# Mutating a minibinder against phospholipase D

Our target is phospholipase D from Corallococcus.

Target sequence: MNFEAFPVSEGMLLHDGDYAPFAASWFALARKRLWVSVFIIDTRVLKDPLRSVRGLVEQLAQARWRNVDVRVLVGVSDTPEVHIANTTSALYMRELGLPVRLFHSERHVSTHSKFVIVDDRVLLGSHNWTHSAFHVSHEDSLAVNSPQLAMGLGRDFDRLWAEGARKSEAAHAS

Starting binder: MKVEVKEEIDDDFIELYTFRLSENRYYKLLIARHRDGDRVRRYYYVIEKTPGGTVTQRELDEAEARELIRELRER

Folding the sequences together gives this model.
């Protein structure tokens, strides 16, 4: 299979703590869609002491208020602390009115992807949505404008979202 | 006061209880259990929704969780 190059413009490299404020600025301007795929998210008050993660989540909720198509896909893990973080955060985000699903796939144990699609723009890199990623660990992410990349990642997101819906619906049907 | 036992999220490790005081005011108590060897540890998280639409969350220890449940059931 040949790899096809996609045109991109206005690439910005986001190191460490640059991610959260930059992402927030893009979320505030979202108009059509705001799709988040993240392996780990932790909104718990004691695990998010500077409110950086909850701040991004609040921007998602505000975008939803503006009728932006917001979706959050969260990874799963058999590591108990990760499972608790993701499940607690998913519940919190759902109570804010956000469509949130835990990852489920017939072929994959989890998603380790960390990307956001904001209209025709993409954030992709190493940042989980945790205090550690935003304030402690060395992380790199790339921010680009690319309708073609957003479309390609969007197709993957749509497929995984559909699989998560079936699992999530069964778990919440009770 | 109503207590609504609603859902287990994707496994046997999460229990969710809703204490609904009104249509727009409720507490959701999430009890998370994880296995650490042959011991099971419990974590308690409360999400509160107020009539103004504010959603807040707080982690509780077991004593705080029991007291909150008692208070909510007495109202």
């Amino acid at each position: 299979m040949n790899f096809e190059a996609f045109p991109v413009s206005e690439g910005m490299l986001l190191h460490d703590g640059d991610y959260a404020p930059f992402a927030a600025s893009w979320f505030a301007l979202a108009r059509k869609r705001l799709w988040v795929s993240v392996f780990i998210i932790d909104t718990r008050v004691l695990k998010d002491p500077l409110r950086s993660v909850r701040g991004l989540v609040e921007q998602l909720a505000q975008a939803r208020w503006r009728n932006v198509d917001v979706r959050v896909l969260v990874g799963v893990s058999d590591t108990p602390e990760v499972h608790i973080a993701n499940t607690t955060s998913a519940l919190y985000m759902r109570e804010l009115g956000l469509p949130v699903r835990l990852f489920h796939s017939e072929r994959h144990v989890s998603t380790h992807s960390k990307f956001v699609i904001v209209d025709d723009r993409v954030l992709l890199g190493s940042h989980n949505w945790t205090h550690s990623a935003f304030h402690v660990s060395h992380e790199d992410s790339l921010a680009v404008n690319s309708p073609q990349l957003a479309m390609g990642l969007g197709r993957d997101f749509d497929r995984l979202w559909a699989e998560g819906a079936r699992k999530s619906e069964a778990a919440h049907a009770s | 006061m109503k207590v609504e036992v609603k859902e287990e999220i994707d496994d046997d490790f999460i229990e969710l209880y809703t204490f609904r005081l009104s249509e727009n005011r409720y507490y959701k108590l999430l009890i998370a259990r994880h296995r650490d060897g042959d011991r099971v540890r419990r974590y308690y998280y409360v999400i509160e929704k107020t009539p103004g639409g504010t959603v807040t969350q707080r982690e509780l220890d077991e004593a705080e969780a029991r007291e909150l449940i008692r208070e909510l059931r007495e109202r």

Every structure and binding effect here is a computed prediction, presumably reasonable but never measured.

## 1. p.Tyr45Trp/p.Lys49Tyr/p.Gln57Val

We begin on binder strands 4 and 5. Tyr45 hydrogen-bonds to target Arg44, Lys49 grazes target Glu95, and Gln57 hydrogen-bonds to the backbone of target Thr43.

This mutant ranks worse than the start, which remains the current lead. It cannot be placed reliably on the target, so contacts offer no explanation.

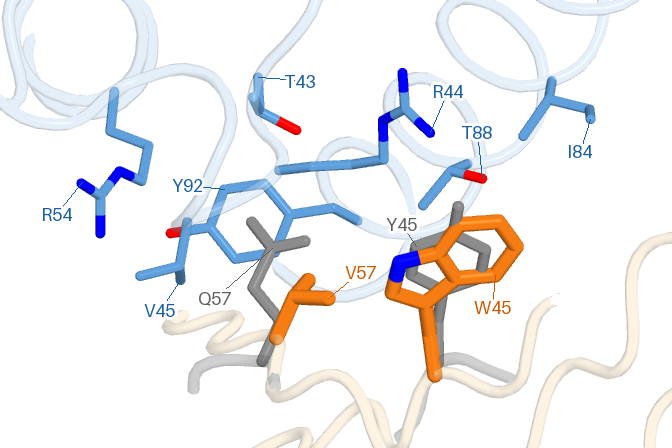
Mutations p.Gln57Val/p.Tyr45Trp overlaid on the earlier pose near target Thr43, Arg44 and Tyr92, with old side chains gray, new ones orange and target residues blue. Only one of the repeated predictions is pictured each time, with dashes for its possible hydrogen bonds; the text follows the consensus of the predictions, so the two can differ.

## 2. p.His34Tyr/p.Tyr45Asn

Binder His34, on strand 3, rests against target Pro80, while Tyr45 lies across target Arg44, Ile84 and Thr88.

Predicted affinity increases greatly, and this becomes the current lead. Tyr34 covers target Pro80 and Ile84, Asn45 keeps only target Thr88, and binder Asp10 gains a salt bridge to target Lys167. The larger ring may bury more nonpolar surface, but we cannot credit either mutation alone.

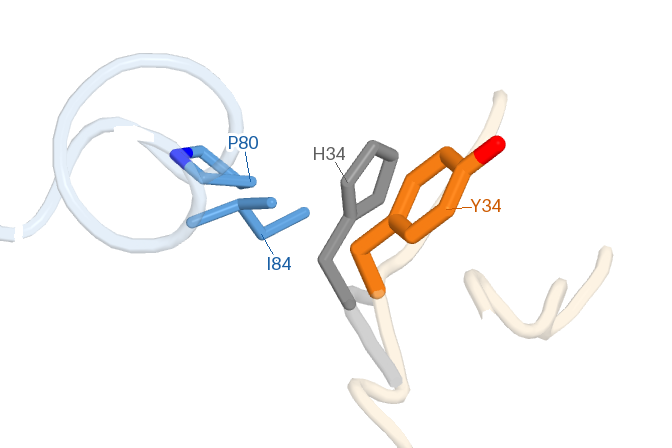
Mutation p.His34Tyr beside target Pro80 and Ile84.

## 3. p.Tyr43Ala

Now take Tyr43, on binder strand 4, which leans on target Ile84.

The mutant ranks worse. Alanine hardly reaches that isoleucine, suggesting that the ring supplies useful packing.

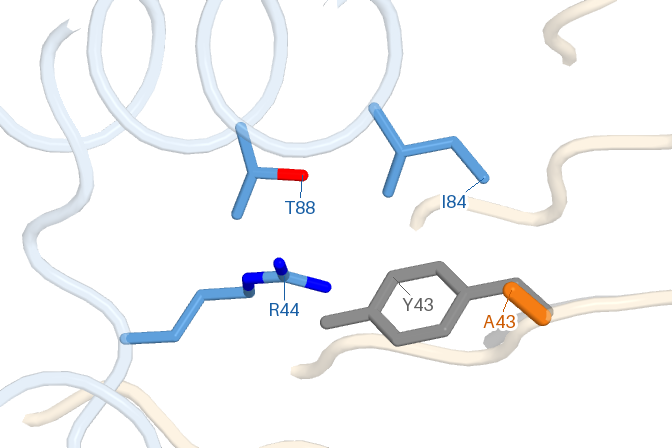
Mutation p.Tyr43Ala near target Arg44, Ile84 and Thr88.

## 4. p.Phe13Tyr

In a binder loop, Phe13 just brushes target His83. What does adding a hydroxyl do?

Predicted affinity increases, and we carry the mutation forward. Tyr13 settles against target Pro80, His83 and Ile84. It shows no hydrogen bond to the target, so the gain probably reflects a better-seated ring.

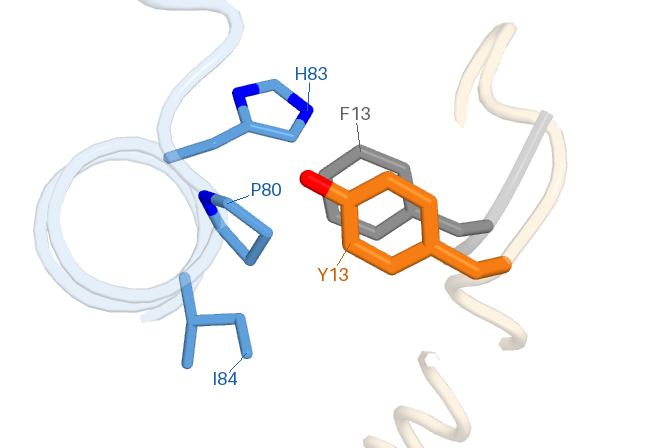
Mutation p.Phe13Tyr with target Pro80, His83 and Ile84.

## 5. p.Tyr43Arg

In the current lead, Tyr43 touches target Arg44 and Ile84.

With arginine there, predicted affinity decreases sharply. Arg43 forms a salt bridge with target Glu81, but sits close to the positive target residues Arg44 and Lys47. Repulsion and lost ring packing likely outweigh the new pairing.

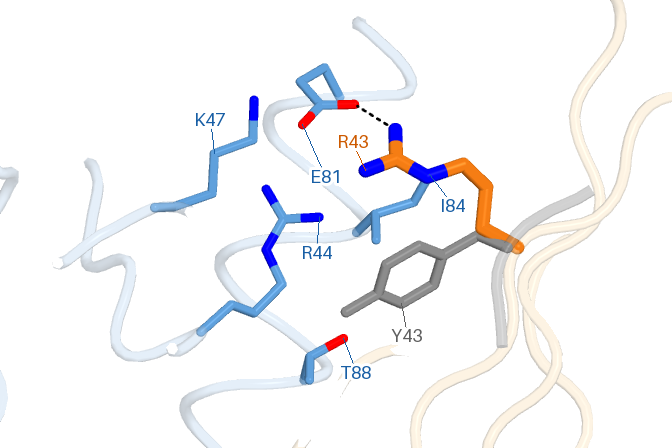
Mutation p.Tyr43Arg among target Arg44, Lys47 and Glu81.

## 6. p.Glu7Asp/p.Asp10Arg/p.Tyr43Phe

From the binder loop, Glu7 skims target His172 and Asp10 pairs with target Lys167. Tyr43 still meets target Arg44 and Ile84.

The ranking is about the same, so we keep the current lead. Neither new loop residue holds a contact, while Phe43 preserves the packing. Here the ring seems to matter more than its hydroxyl.

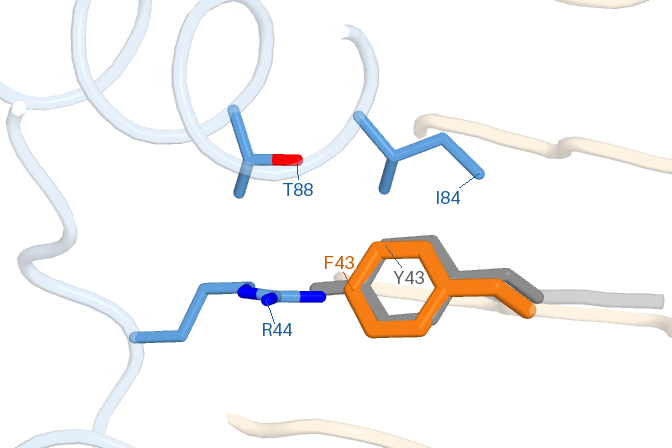
Mutation p.Tyr43Phe beside target Arg44 and Ile84.

## 7. p.Asp10Leu/p.Tyr13Gln/p.Lys28Ile

Binder Asp10 has its salt bridge, Tyr13 covers target Pro80, His83 and Ile84, and Lys28, on strand 3, lies along target Leu91 and Glu95.

Predicted affinity hardly moves, and the current lead stays. Leu10 loses the bridge, Gln13 retains only target His83, and Ile28 touches the same residues as the lysine. Perhaps position 28 contributes mainly through its hydrocarbon portion.

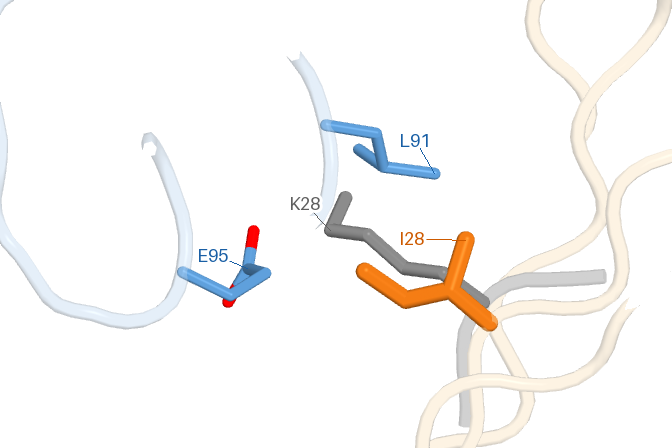
Mutation p.Lys28Ile with target Leu91 and Glu95.

## 8. p.Asp10Glu

Next, binder Asp10, the partner of target Lys167, grows by one methylene and keeps its charge.

This ranks far worse. Glu10 finds no lasting contact, and binder Tyr13 slips off target Pro80 and His83. Other mutants lose the salt bridge without penalty, so a disturbed loop is likelier to blame, though the contacts don't fully explain so large a drop.

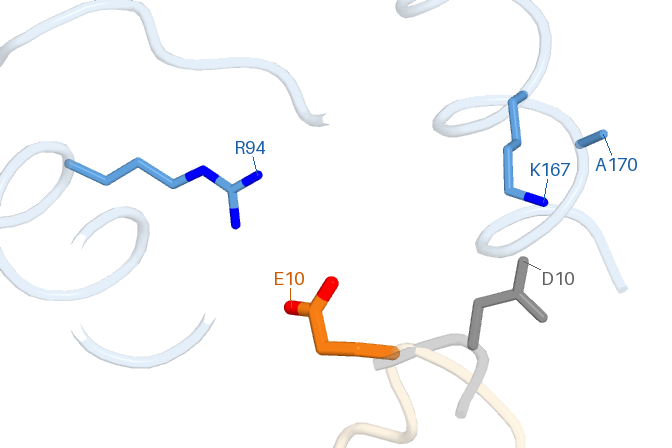
Mutation p.Asp10Glu near target Arg94, Lys167 and Ala170.

## 9. p.Asp10His/p.Tyr26Lys/p.Ala32Ile

The salt-bridging Asp10 now changes alongside two residues on binder strand 3. Tyr26 hydrogen-bonds to target Glu95, and Ala32 touches target Ile84.

Predicted affinity decreases. His10 only grazes target His172, Lys26 pairs with target Glu95, and Ile32 adds target Thr87. Binder Tyr13 again leaves target Pro80 and His83, which may cost more than these additions return.

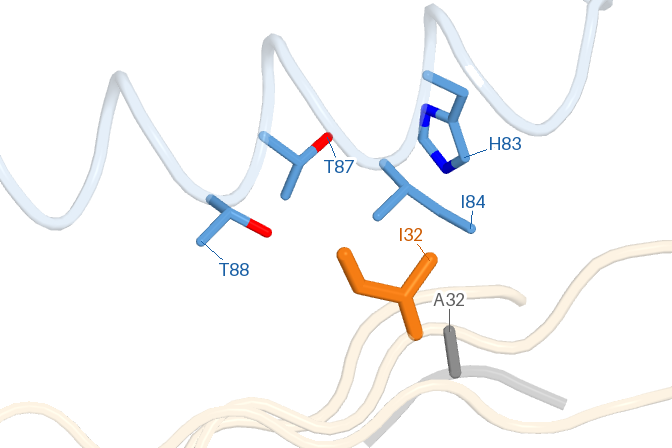
Mutation p.Ala32Ile beside target Ile84 and Thr87.

## 10. p.Glu8Leu/p.Ile9Thr/p.Val55Lys

In the binder loop, Glu8 brushes target Ala171 and Ile9 has no regular partner. Val55, on strand 5, nestles among target Tyr92, Glu95 and Leu96.

The mutant ranks far worse, and its placement on the target is uncertain. A charge in valine's largely nonpolar niche is a plausible cause, but it isn't tested alone.

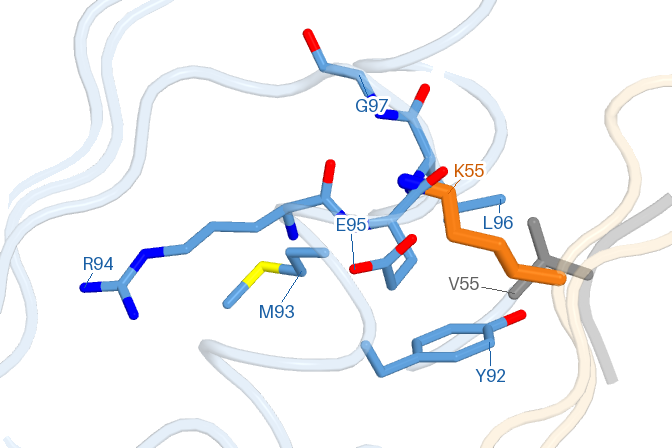
Mutation p.Val55Lys overlaid on the earlier pose near target Tyr92, Glu95 and Leu96.

## 11. p.Thr50Phe/p.Gln57Leu/p.Glu59Asp

Binder Thr50, on strand 4, makes no consistent contact. On strand 5, Gln57 bonds to the target's Thr43 backbone and touches its Val45 and Tyr92, while Glu59 meets target Leu46.

This ranks better and becomes the current lead. Phe50 stays unengaged, Leu57 lies against target Thr43 and Tyr92, and Asp59 hydrogen-bonds to the backbone of target Val45 and Leu46. Binder Tyr34 and Tyr43 also gain hydrogen bonds to target Glu81. The shorter acid may suit those backbone amides, although we cannot isolate its share.

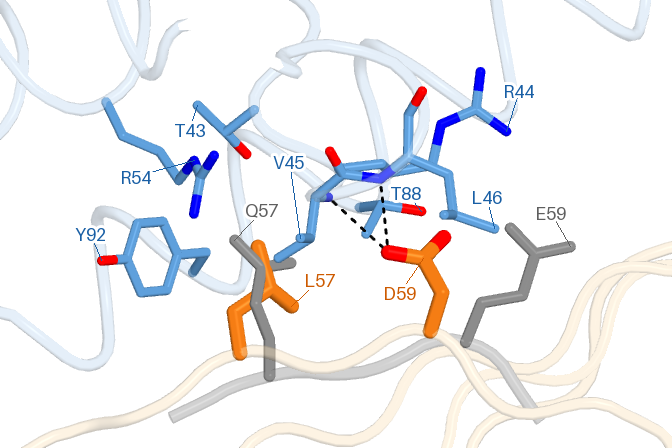
Mutations p.Gln57Leu/p.Glu59Asp with target Thr43, Val45, Leu46 and Tyr92.

## 12. p.Lys49Arg

Lys49, on binder strand 4, now holds target Glu95 through a salt bridge and a backbone hydrogen bond.

Predicted affinity is essentially unchanged, so lysine stays. Arginine keeps just the hydrogen bond, hinting that the salt bridge adds little.

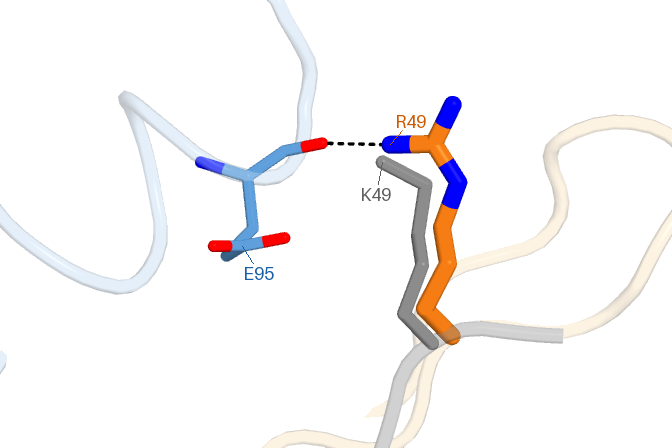
Mutation p.Lys49Arg beside target Glu95.

## 13. p.Lys28Ala/p.Tyr43Leu/p.Ile47Phe

Binder Lys28 and, on strand 4, Ile47 both touch target Leu91 and Glu95, with Ile47 also reaching target Tyr92. Binder Tyr43 engages target Glu81 and Ile84.

We see a large decrease in predicted affinity, with no dependable pose to inspect. Lost packing or crowding by phenylalanine could each contribute.

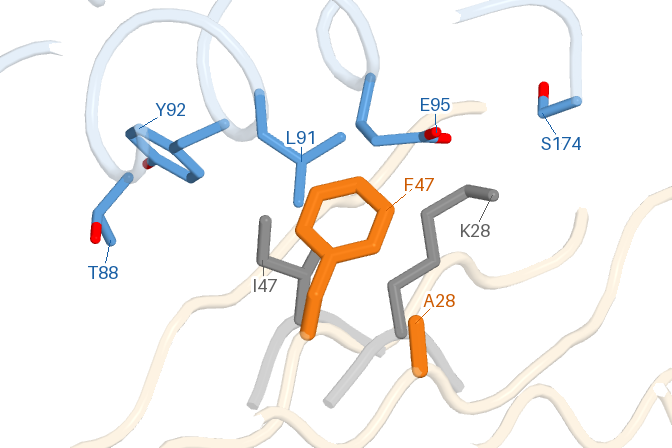
Mutations p.Ile47Phe/p.Lys28Ala overlaid on the earlier pose near target Leu91, Tyr92 and Glu95.

## 14. p.Tyr43Arg

We revisit this mutation now that binder Tyr43 hydrogen-bonds to target Glu81 as well as touching target Ile84.

It ranks far worse. Arginine again pairs with target Glu81 while approaching target Arg44 and Lys47, so repulsion remains a likely reason.

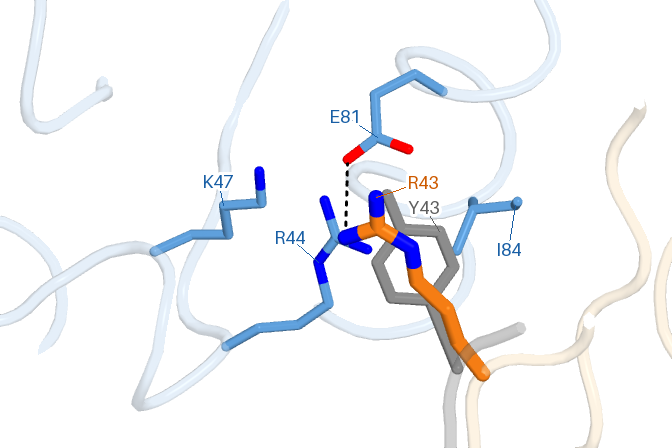
Mutation p.Tyr43Arg among target Arg44, Lys47, Glu81 and Ile84.

## 15. p.Asp11Ser/p.Tyr43Arg/p.Lys49Arg

Asp11, in the binder loop, hydrogen-bonds to target His83. Binder Tyr43 and Lys49 hold target Glu81 and Glu95, respectively.

Predicted affinity decreases steeply. Ser11 and Arg49 preserve their hydrogen bonds, while Arg43 meets the same positive neighbours. Given its effect alone, Arg43 is our main suspect.

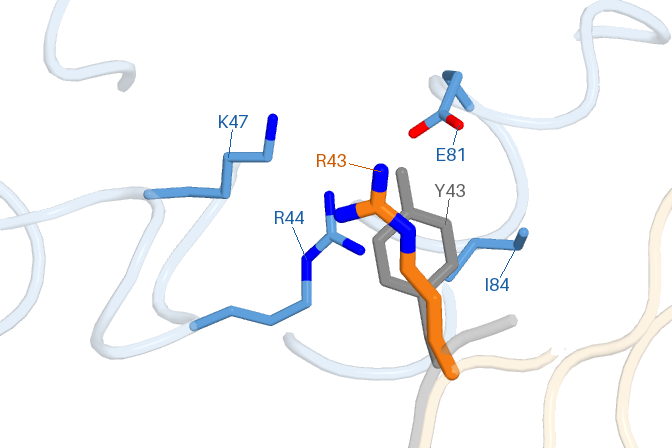
Mutation p.Tyr43Arg near target Arg44, Lys47 and Glu81.

## 16. p.Tyr13Met

Back in the binder loop, Tyr13 spans target Pro80, His83 and Ile84.

Methionine ranks about level, and we keep tyrosine. Met13 still reaches target Pro80 and His83, so an aromatic ring appears optional here.

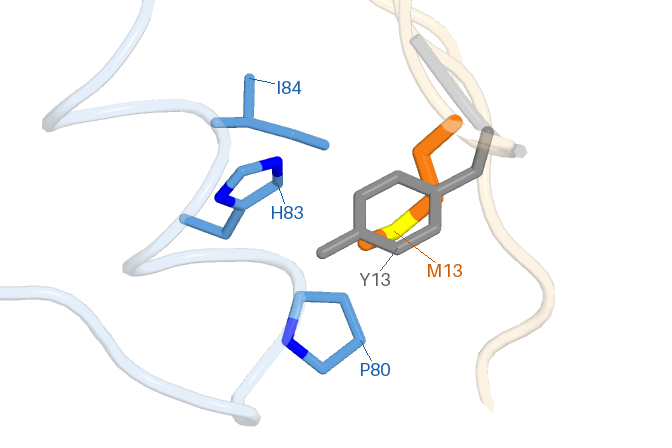
Mutation p.Tyr13Met with target Pro80, His83 and Ile84.

## 17. p.Asp11Ser/p.Leu30Ile/p.Arg41Ile

Binder Asp11 bonds to target His83. Leu30, on strand 3, contacts target Thr87 and Thr88, and Arg41, on strand 4, skims target Glu81.

Predicted affinity increases, making this the current lead. Ile30 sits against target Thr88 and Leu91, Ser11 and Ile41 make only glancing contact, and binder Tyr43 gains target Lys47. Better nonpolar packing or less positive charge nearby might help, but the mutations arrive together.

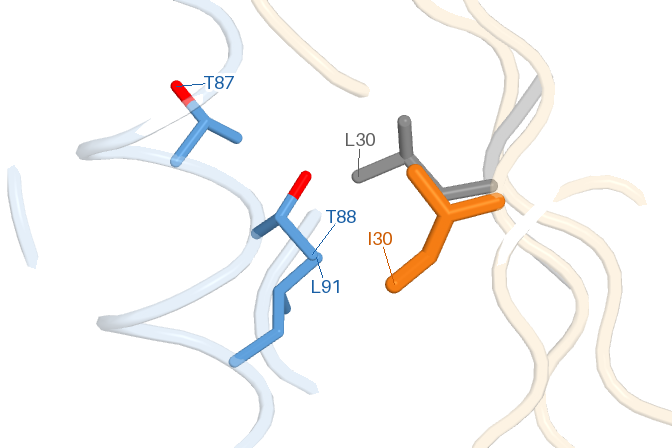
Mutation p.Leu30Ile beside target Thr87, Thr88 and Leu91.

## 18. p.Ile14Leu/p.Tyr43Gln/p.Asn45Phe

Ile14, on binder strand 2, touches target His83, Ile84 and Thr87. Tyr43 contacts target Lys47, Glu81 and Ile84, and Asn45 meets target Arg44 and Thr88.

The mutant ranks far worse. Leu14 keeps only target Thr87, Gln43 hydrogen-bonds to target Arg44 and Glu81, and Phe45 adds target Ile84. Meanwhile, binder Tyr34 loses target Glu81. The new contacts apparently cannot replace the lost ones.

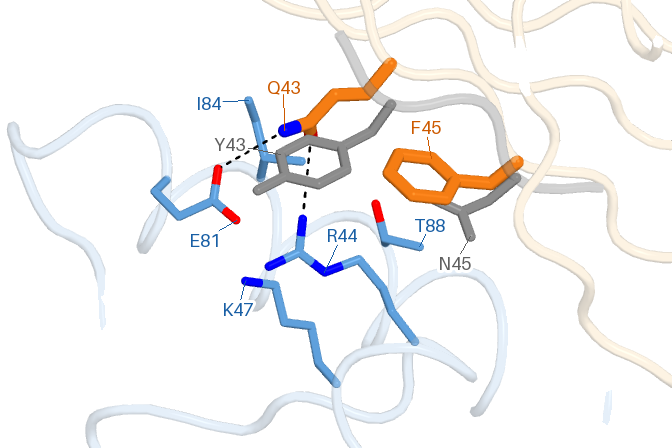
Mutations p.Tyr43Gln/p.Asn45Phe among target Arg44, Glu81, Ile84 and Thr88.

## What the predictions favor

The best design overall is mutant 17, which also carries the mutations of mutants 2, 4 and 11 and ranks far better than the start.

Final sequence: MKVEVKEEIDSDYIELYTFRLSENRYYKLIIARYRDGDRVIRYYNVIEKFPGGTVTLRDLDEAEARELIRELRER

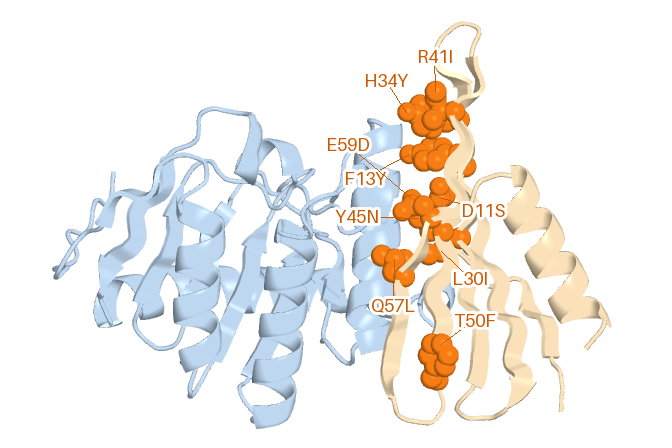
The final complex, with the target pale blue, the binder pale orange and side chains that differ from the start as orange spheres.

So what does this target want? The predictions favor a sheet that lays nonpolar side chains, at binder positions 14, 16, 30, 32, 47, 55 and 57, along the target's helical surface around Ile84, Leu91 and Tyr92.

They favor tyrosines at binder positions 34 and 43, covering target Ile84 and hydrogen-bonding to target Glu81, although phenylalanine at 43 passes in one combination. Position 13 seems to need a side chain that rests on target His83. The preferred binder also has a small, polar Asn45, Tyr26 bonded to target Glu95, and Asp59 bonded to the target backbone, though none is tested alone.

Above all, the predictions argue against arginine at binder position 43, beside the target's positive charges. They also disfavor alanine there and glutamate at 10. On weaker evidence from combined mutations, be wary of a charge at 55 and bulky rings at 45 or 47.